# A nanobody against the helix and strand edge of YukD

The surface covered by the nanobody lay on YukD, a protein of the WXG100 secretion system (Wss) of Pseudobutyrivibrio. It comprised a helical stretch from Glu28 to Phe37 and a neighbouring strand from Val16 to Pro21. The binder's CDR3 lay across both, while CDR2 and framework residues met the helix.

Target sequence: MNEKVVMIFHLGEKSVDIEAPLDITANEFVLGINTGFNLGLDLNNPDENFLRAENPVALVKGEKTLAELGLRNGTSIFAPQR

Starting nanobody: DVQLVESGGGLVNPGGSLRLSCAASGRTFGILAMGWFRQAPGKEREFVVAIQPGGKIIDAVSLEGRFTISRDNAKNTVYLQINSLRPEDTAVYYCASIVRLSRSERIPFAFSFYWGQGTLVTVSS

The predicted pose of the binder on its target:
Amino acid sequence: MNEKVVMIFHLGEKSVDIEAPLDITANEFVLGINTGFNLGLDLNNPDENFLRAENPVALVKGEKTLAELGLRNGTSIFAPQR
Amino acid sequence: DVQLVESGGGLVNPGGSLRLSCAASGRTFGILAMGWFRQAPGKEREFVVAIQPGGKIIDAVSLEGRFTISRDNAKNTVYLQINSLRPEDTAVYYCASIVRLSRSERIPFAFSFYWGQGTLVTVSS
Repeated sequence: MNEKVVMIFHLGEKSVDIEAPLDITANEFVLGINTGFNLGLDLNNPDENFLRAENPVALVKGEKTLAELGLRNGTSIFAPQR
Repeated sequence: DVQLVESGGGLVNPGGSLRLSCAASGRTFGILAMGWFRQAPGKEREFVVAIQPGGKIIDAVSLEGRFTISRDNAKNTVYLQINSLRPEDTAVYYCASIVRLSRSERIPFAFSFYWGQGTLVTVSS
């Protein structure tokens, strides 16, 4: 079944609770966050085509699913630093 | 939930054109983006293009202007115009939608991806 988790997306000093399914790939999640928050990331640029996670510490990039990356309730998500 | 129905795939000659359609139906709190992925035989699925409700286009692959997306918001339908087709464009093309799942202040951003069954585009060599 399509397990969903609640994570924390950090926007500078503020944060927003987000919910996403664990069975999408990291690339799909990055597209969803980039689109949903209108971040303007260039997903063809390897310096911008990812997110960072804590709890666990992980690079959110590529074709692994969020479940395979170990993302879970309470995971923090950060945009790339510019 | 959301259902996506692709159409328009088929066999085309190199240099030809094809227009794919994807209609979204079902209950949603809103569609954040619709777009296209493709998967060639023996390769990983790759992002092609998406369009936001306001018309902003997100490209994940440089395709030399040969792929044009448009959207009819009234019908929740997107179109993919593929021009100057090449044999390497042979793939199953999947429609995808990023769908808002909630309007709650507690969970202000909830989304999921929905996929169509795919439509095959074959470019003859």

Numbering is sequential along each chain, not by an antibody scheme. All structures and changes in binding were computed, not measured. Each candidate was built from and compared with the template, the best design up to that point.

## The helix face and adjoining strand

The first candidate changed binder Ser112 to Arg and Phe113 to Leu. The serine had no steady contact, while the phenylalanine rested on target Ile24, Glu28 and Leu31. The pair was predicted to diminish binding greatly. No reliable complex emerged, so neither the lost ring nor the added bulk could be singled out.

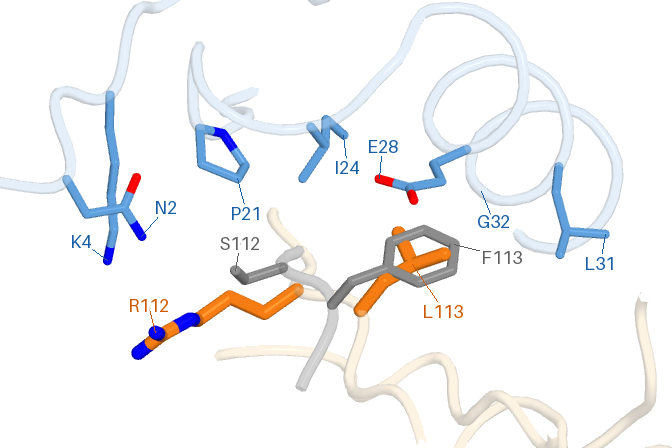
Ser112 to Arg and Phe113 to Leu near target Pro21, Ile24, Glu28 and Leu31, with old side chains gray, new ones orange and target residues blue. Only one of the repeated predictions is pictured each time, with dashes for its possible hydrogen bonds; a bond that most other predictions lack is treated as absent in the text.

Next came Leu32 to Phe in CDR1, where the leucine had no steady partner, and Ile98 to Trp in CDR3, where the isoleucine covered target Gly32. Predicted binding diminished. Yet Phe32 reached target Thr35 and Gly36, Trp98 met Leu31 and hydrogen-bonded to the Glu28 backbone, and binder Arg100 bonded to the Gly36 backbone. These gains did not explain the decline.

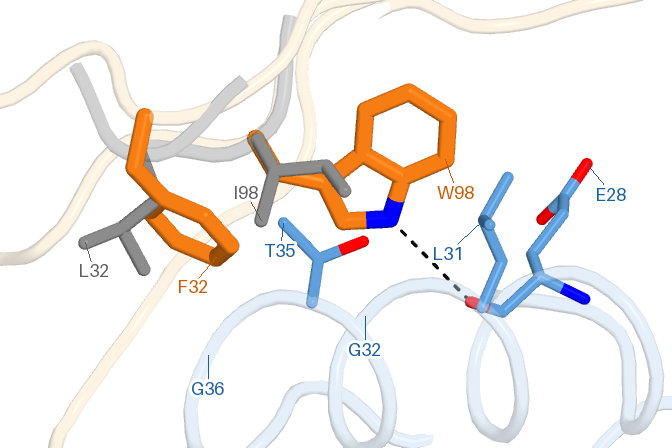
Leu32 to Phe and Ile98 to Trp, with target Glu28, Leu31, Gly32, Thr35 and Gly36.

Another candidate combined Arg106 to Gly with Pro108 to Gln in CDR3. The arginine had no lasting contact, and the proline grazed target Val16 and Asp17. This was predicted to boost binding, and it became the template. Gly106 brushed Asp17, while Gln108 lay against Val16 and formed a backbone hydrogen bond with Asp17. Proline lacks an amide hydrogen, so replacing it may have extended the strand pairing, although glycine's flexibility could also have helped.

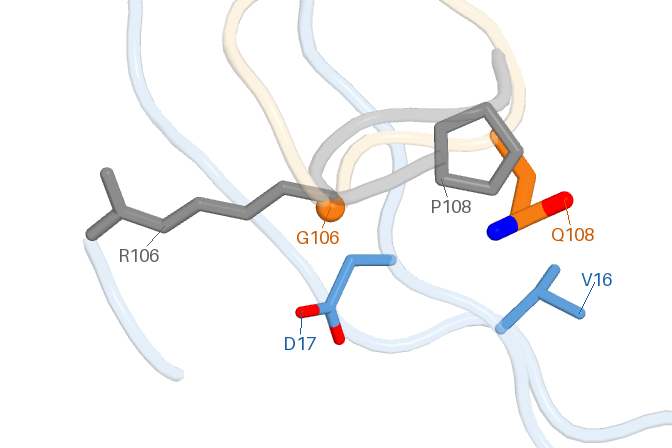
Arg106 to Gly and Pro108 to Gln beside target Val16 and Asp17.

Binder Phe111 to Leu was then paired with Ser112 to Phe. Phe111 had paired its backbone with target Glu19 and set its ring among Ala20, Ile24, Phe29, Gly32 and Ile33, while Ser112 touched Pro21. Predicted binding was sharply diminished. The binder could not be placed with confidence; leucine may have underfilled the hydrophobic site, or the new ring crowded its edge.

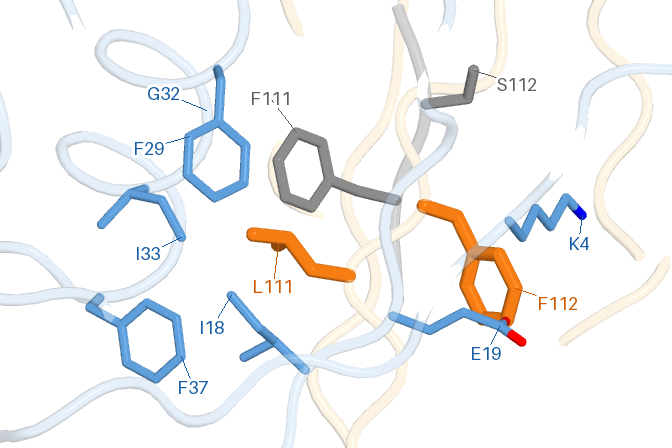
Phe111 to Leu and Ser112 to Phe, with target Glu19, Phe29, Gly32 and Ile33.

The following substitutions were binder Leu32 to Ile and Phe113 to Tyr. The leucine had skimmed target Thr35, and the phenylalanine had covered Glu28 and Leu31. A large boost in binding was predicted, and both were carried forward. Ile32 settled against Thr35, while Tyr113 contacted Ile24 and Glu28 and hydrogen-bonded to the Glu28 backbone. Closer packing and a ring with a polar tip plausibly suited the helix, though their contributions were not separated.

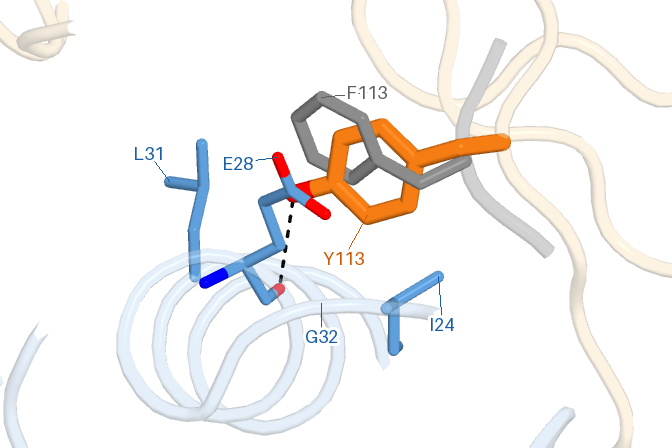
Phe113 to Tyr, with target Ile24, Glu28, Leu31 and Gly32.

## CDR2 and the CDR3 aromatics

One candidate changed binder Asp59 to Tyr and Arg103 to Lys. Asp59 had a backbone hydrogen bond to target Asn44, and Arg103 had no steady partner. Predicted binding was essentially unchanged, and the template was retained. Tyr59 only grazed Asn44 and Lys103 stayed unengaged, suggesting that this peripheral bond mattered little.

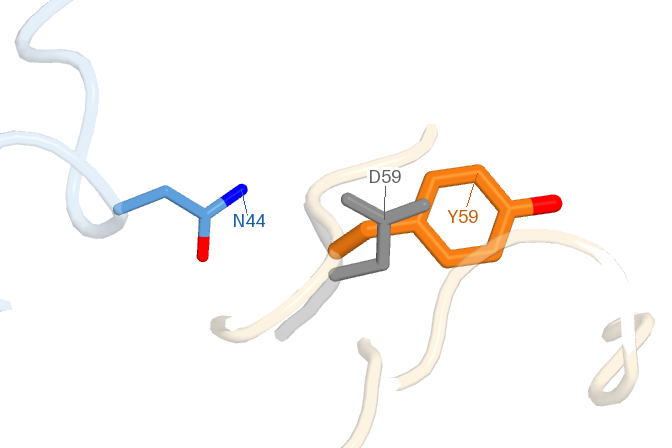
Asp59 to Tyr beside target Asn44.

Binder Gln52, which leaned on target Thr35, was changed to Asn, alongside Tyr113 to Phe at the contact with Ile24 and Glu28. Together they were predicted to diminish binding severely. The shorter Asn52 held no steady contact, and Phe113 touched Glu28 and Leu31 without the hydrogen bond. The salt bridge from binder Arg45 to target Glu28 also disappeared, so the grip probably loosened at both ends of the helix.

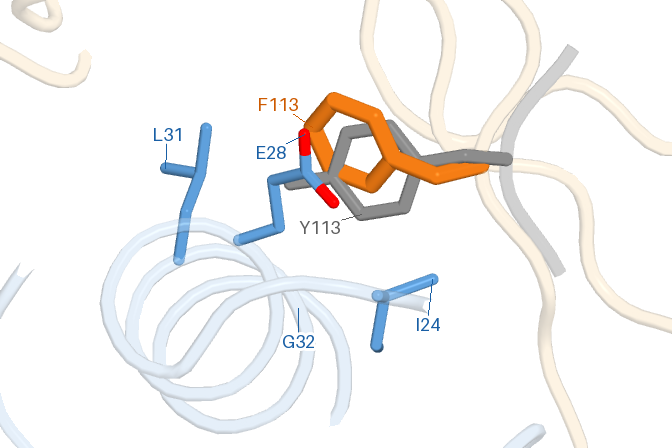
Tyr113 to Phe, with target Ile24, Glu28, Leu31 and Gly32.

Phe111 to Tyr and Ser112 to Lys altered the binder's ring in the site around target Phe29 and its light touch on Pro21. The computed effect was greatly diminished binding. No dependable binding geometry was found. Burying a hydroxyl among nonpolar groups can be costly, but the long, charged lysine was an equally possible cause.

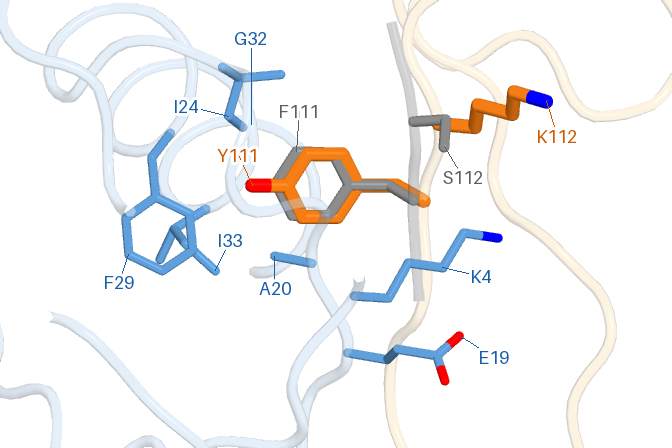
Phe111 to Tyr and Ser112 to Lys, with target Glu19, Ala20, Ile24, Phe29 and Ile33.

## The CDR3 strand and CDR1

Binder Lys56 to Leu was tested with Ile107 to Trp. The lysine had brushed target Asn38 and Gly40, and the isoleucine had nestled against Val6, Asp17 and Ile18. Binding was predicted to diminish steeply. Leu56 had no steady contact and Trp107 merely skimmed Val16. The binder shifted, losing hydrogen bonds to target Asp17 and Asn44, perhaps because the indole was too large to lie along the strand.

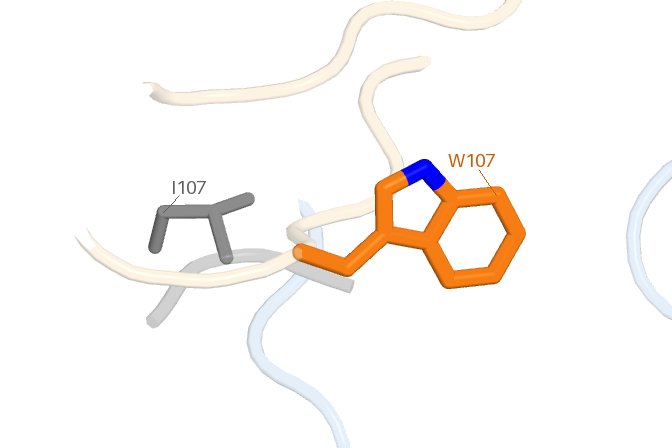
Ile107 to Trp, with the old binder laid onto the new pose and no target residue close enough to be drawn.

A further candidate carried binder Phe109 to Asp and Ala110 to Gly. Phe109 had paired its backbone with target Glu19 and covered Ile33, Gly36 and Phe37, while Ala110 lightly touched Glu19. These substitutions were predicted to diminish binding drastically. The modelled arrangement was uncertain. A carboxylate would suit this nonpolar patch poorly, especially near target Asp17 and Glu19, and glycine may have loosened the strand.

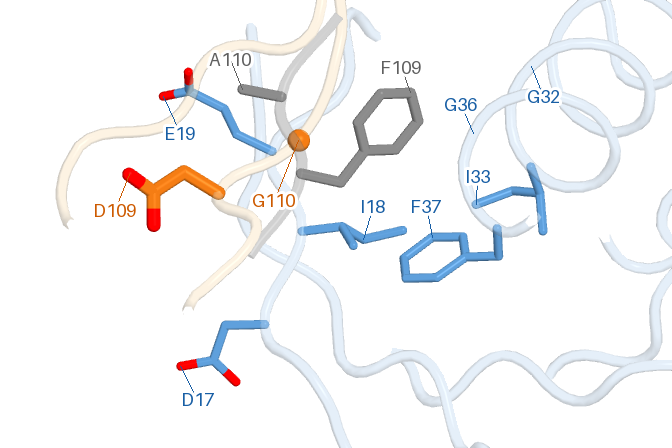
Phe109 to Asp and Ala110 to Gly, with target Asp17, Glu19, Ile33, Gly36 and Phe37.

Arg103 to Thr, at a binder position without steady contacts, accompanied Phe111 to Val in the hydrophobic site between the target's strand and helix. Predicted binding was again much diminished. Thr103 remained unengaged. Val111 kept the backbone bond to target Glu19 and the contact with Ala20, but no longer reached Ile24, Phe29, Gly32 or Ile33. The vacated site was the likelier cause.

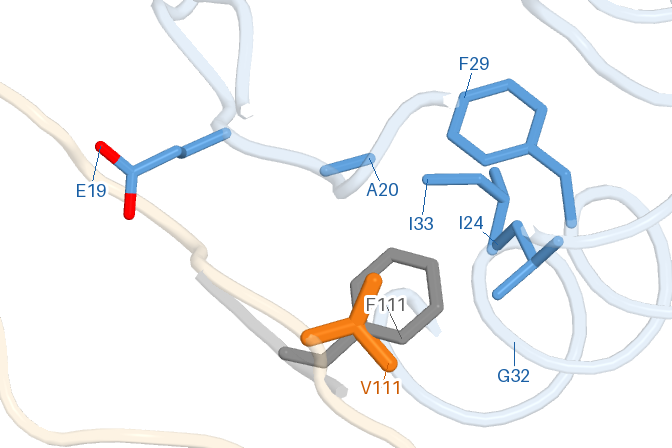
Phe111 to Val, with target Glu19, Ala20, Ile24, Phe29, Gly32 and Ile33.

Binder Ile32, resting on target Thr35, was changed to Arg, together with Arg103 to Tyr at the unengaged position. The prediction was for heavily diminished binding. Without a trustworthy complex, the cause stayed open, although a long, charged side chain may have fitted poorly where a compact nonpolar one had sat.

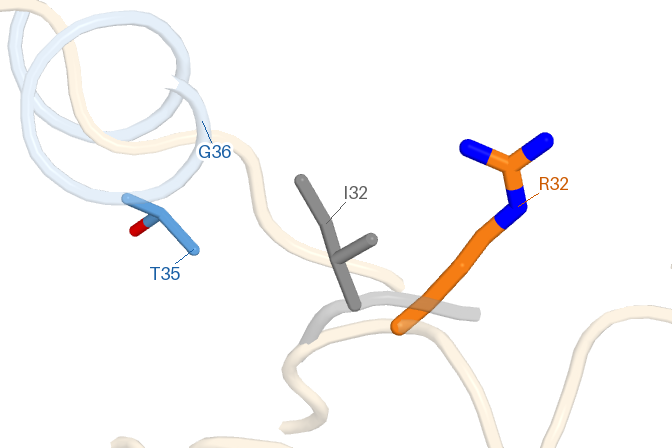
Ile32 to Arg near target Thr35 and Gly36, with the variant laid onto the earlier design's pose.

## Around Thr35 and the strand edge

The next candidate changed binder Gln52 to Lys and Ser112 to Thr. The glutamine had lain against target Thr35, and the serine had grazed Pro21. The pair was predicted to boost binding and entered the template. Lys52 kept the Thr35 contact and hydrogen-bonded to both its backbone and target Asn38, whereas Thr112 only brushed Asn2 and Pro21. Lysine's reach probably helped, since exposed carbonyls near a helix's C-terminal end suit a positive donor.

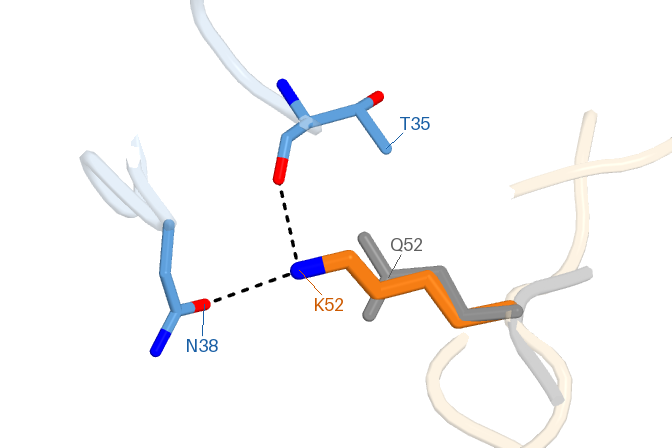
Gln52 to Lys, with target Thr35 and Asn38.

Binder Phe109 to Tyr and Ala110 to Tyr involved the ring over target Ile33, Gly36 and Phe37 and the small residue beside Glu19. They were expected from the modelling to diminish binding strongly. Tyr109 retained its backbone pairing and bonded to the target's Gly32 backbone but left Ile33, and Tyr110 lay against Glu19. Binder Tyr113 lost target Ile24. The added hydroxyl or bulk may have unseated the loop.

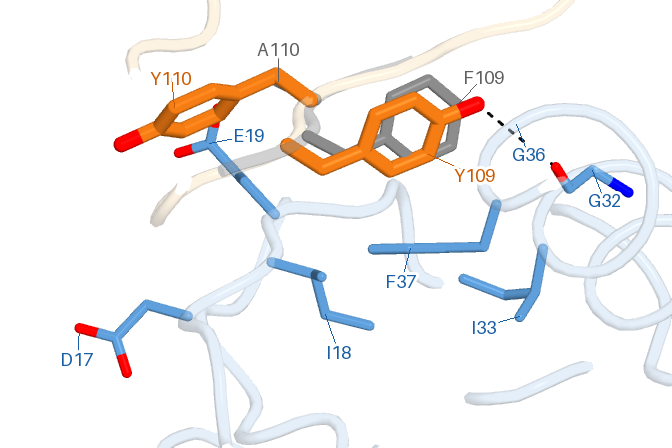
Phe109 to Tyr and Ala110 to Tyr, with target Glu19, Gly32, Ile33, Gly36 and Phe37.

Ile107 to Asn and Phe109 to Asn replaced the binder's contacts with target Val6, Asp17 and Ile18 and with Ile33, Gly36 and Phe37, respectively. Here predicted binding diminished greatly. Asn107 lost Val6, and Asn109 touched Ile18 and Phe37 but traded its Glu19 pairing for a bond to the Asp17 backbone. Binder Gln108 lost its hold on the strand. Small polar amides were apparently poor cover for this hydrophobic surface.

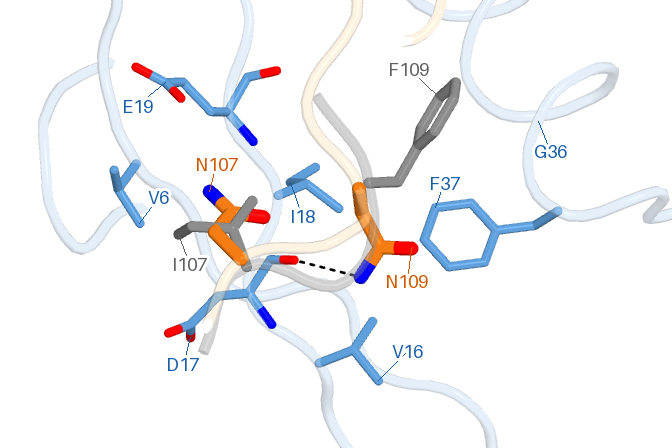
Ile107 to Asn and Phe109 to Asn, with target Val6, Asp17, Ile18, Glu19 and Phe37.

Binder Ile32 to Leu and Tyr113 to Phe restored the starting residues at the contacts with target Thr35 and with Ile24 and Glu28. Doing so was predicted to diminish binding by a wide margin. Leu32 scarcely reached Thr35, and Phe113 kept its packing but lost the hydrogen bond. This supported the value of the pair without apportioning it.

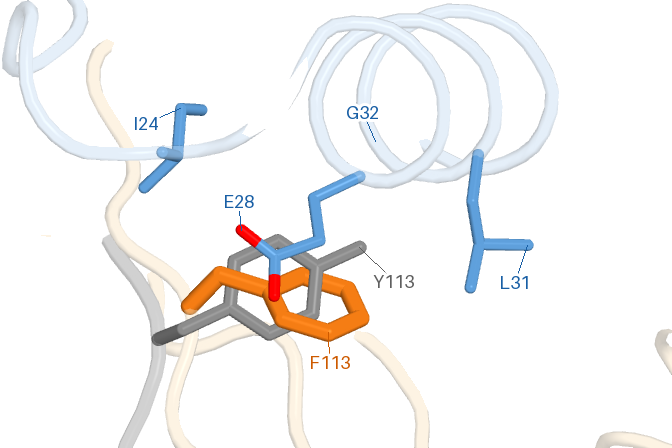
Tyr113 to Phe, with target Ile24, Glu28, Leu31 and Gly32.

Ile32 to Lys and Ile107 to Tyr changed the binder residues lying on target Thr35 and on Val6, Asp17 and Ile18. Computed binding was severely diminished. Lys32 only grazed Thr35, Tyr107 kept just Val6, and binder Phe37 parted from target Leu31. Both sites seemed better matched by compact, branched isoleucine.

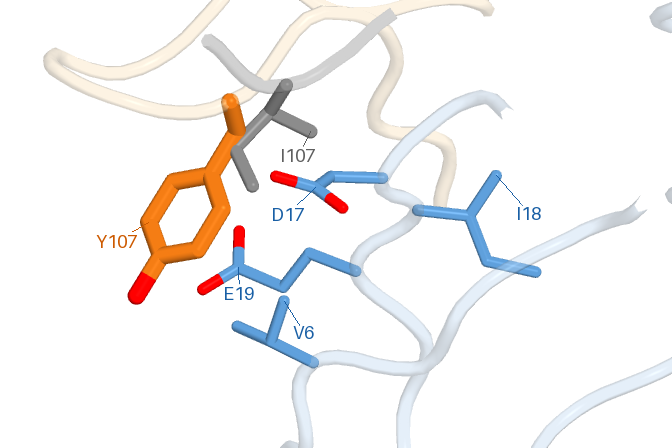
Ile107 to Tyr, with target Val6, Asp17, Ile18 and Glu19.

## What the target wants from a binder

The best design carried Leu32 to Ile, Gln52 to Lys, Arg106 to Gly, Pro108 to Gln, Ser112 to Thr and Phe113 to Tyr. Its interface was confidently modelled, and its predicted binding was far stronger than that of the starting nanobody.

Final nanobody: DVQLVESGGGLVNPGGSLRLSCAASGRTFGIIAMGWFRQAPGKEREFVVAIKPGGKIIDAVSLEGRFTISRDNAKNTVYLQINSLRPEDTAVYYCASIVRLSRSEGIQFAFTYYWGQGTLVTVSS

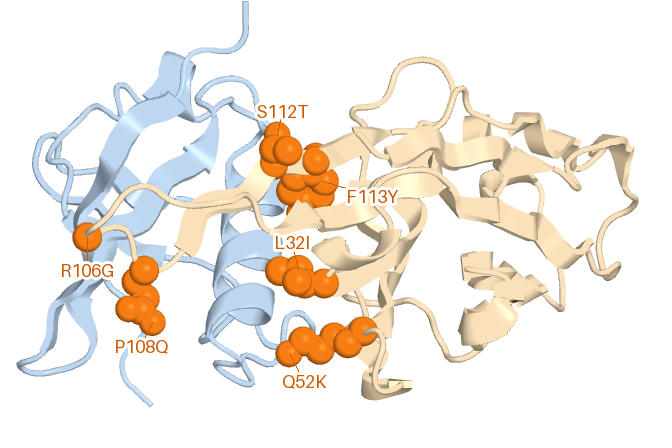
The whole final complex, with the target pale blue, the binder pale orange and side chains differing from the start as orange spheres.

The predictions favored a CDR3 that paired its backbone with target Asp17 and Glu19, with Ile107 against target Val6 and phenylalanines at binder positions 109 and 111 filling the nonpolar surface between strand and helix. Along the helix, they favored binder Ile32 against target Thr35, a long donor such as Lys52 reaching Thr35 and Asn38, and Tyr113 bonding to the Glu28 backbone. The framework added a salt bridge from Arg45 to target Glu28 and aromatic cover for Leu31.

Because substitutions came in pairs, individual preferences remained inferences. The predictions argued against smaller or more polar residues at binder positions 109 and 111, aromatic or polar ones at 107, positive charge at 32, proline at 108 and bulk at 112. Additional contacts alone did not ensure better predicted binding.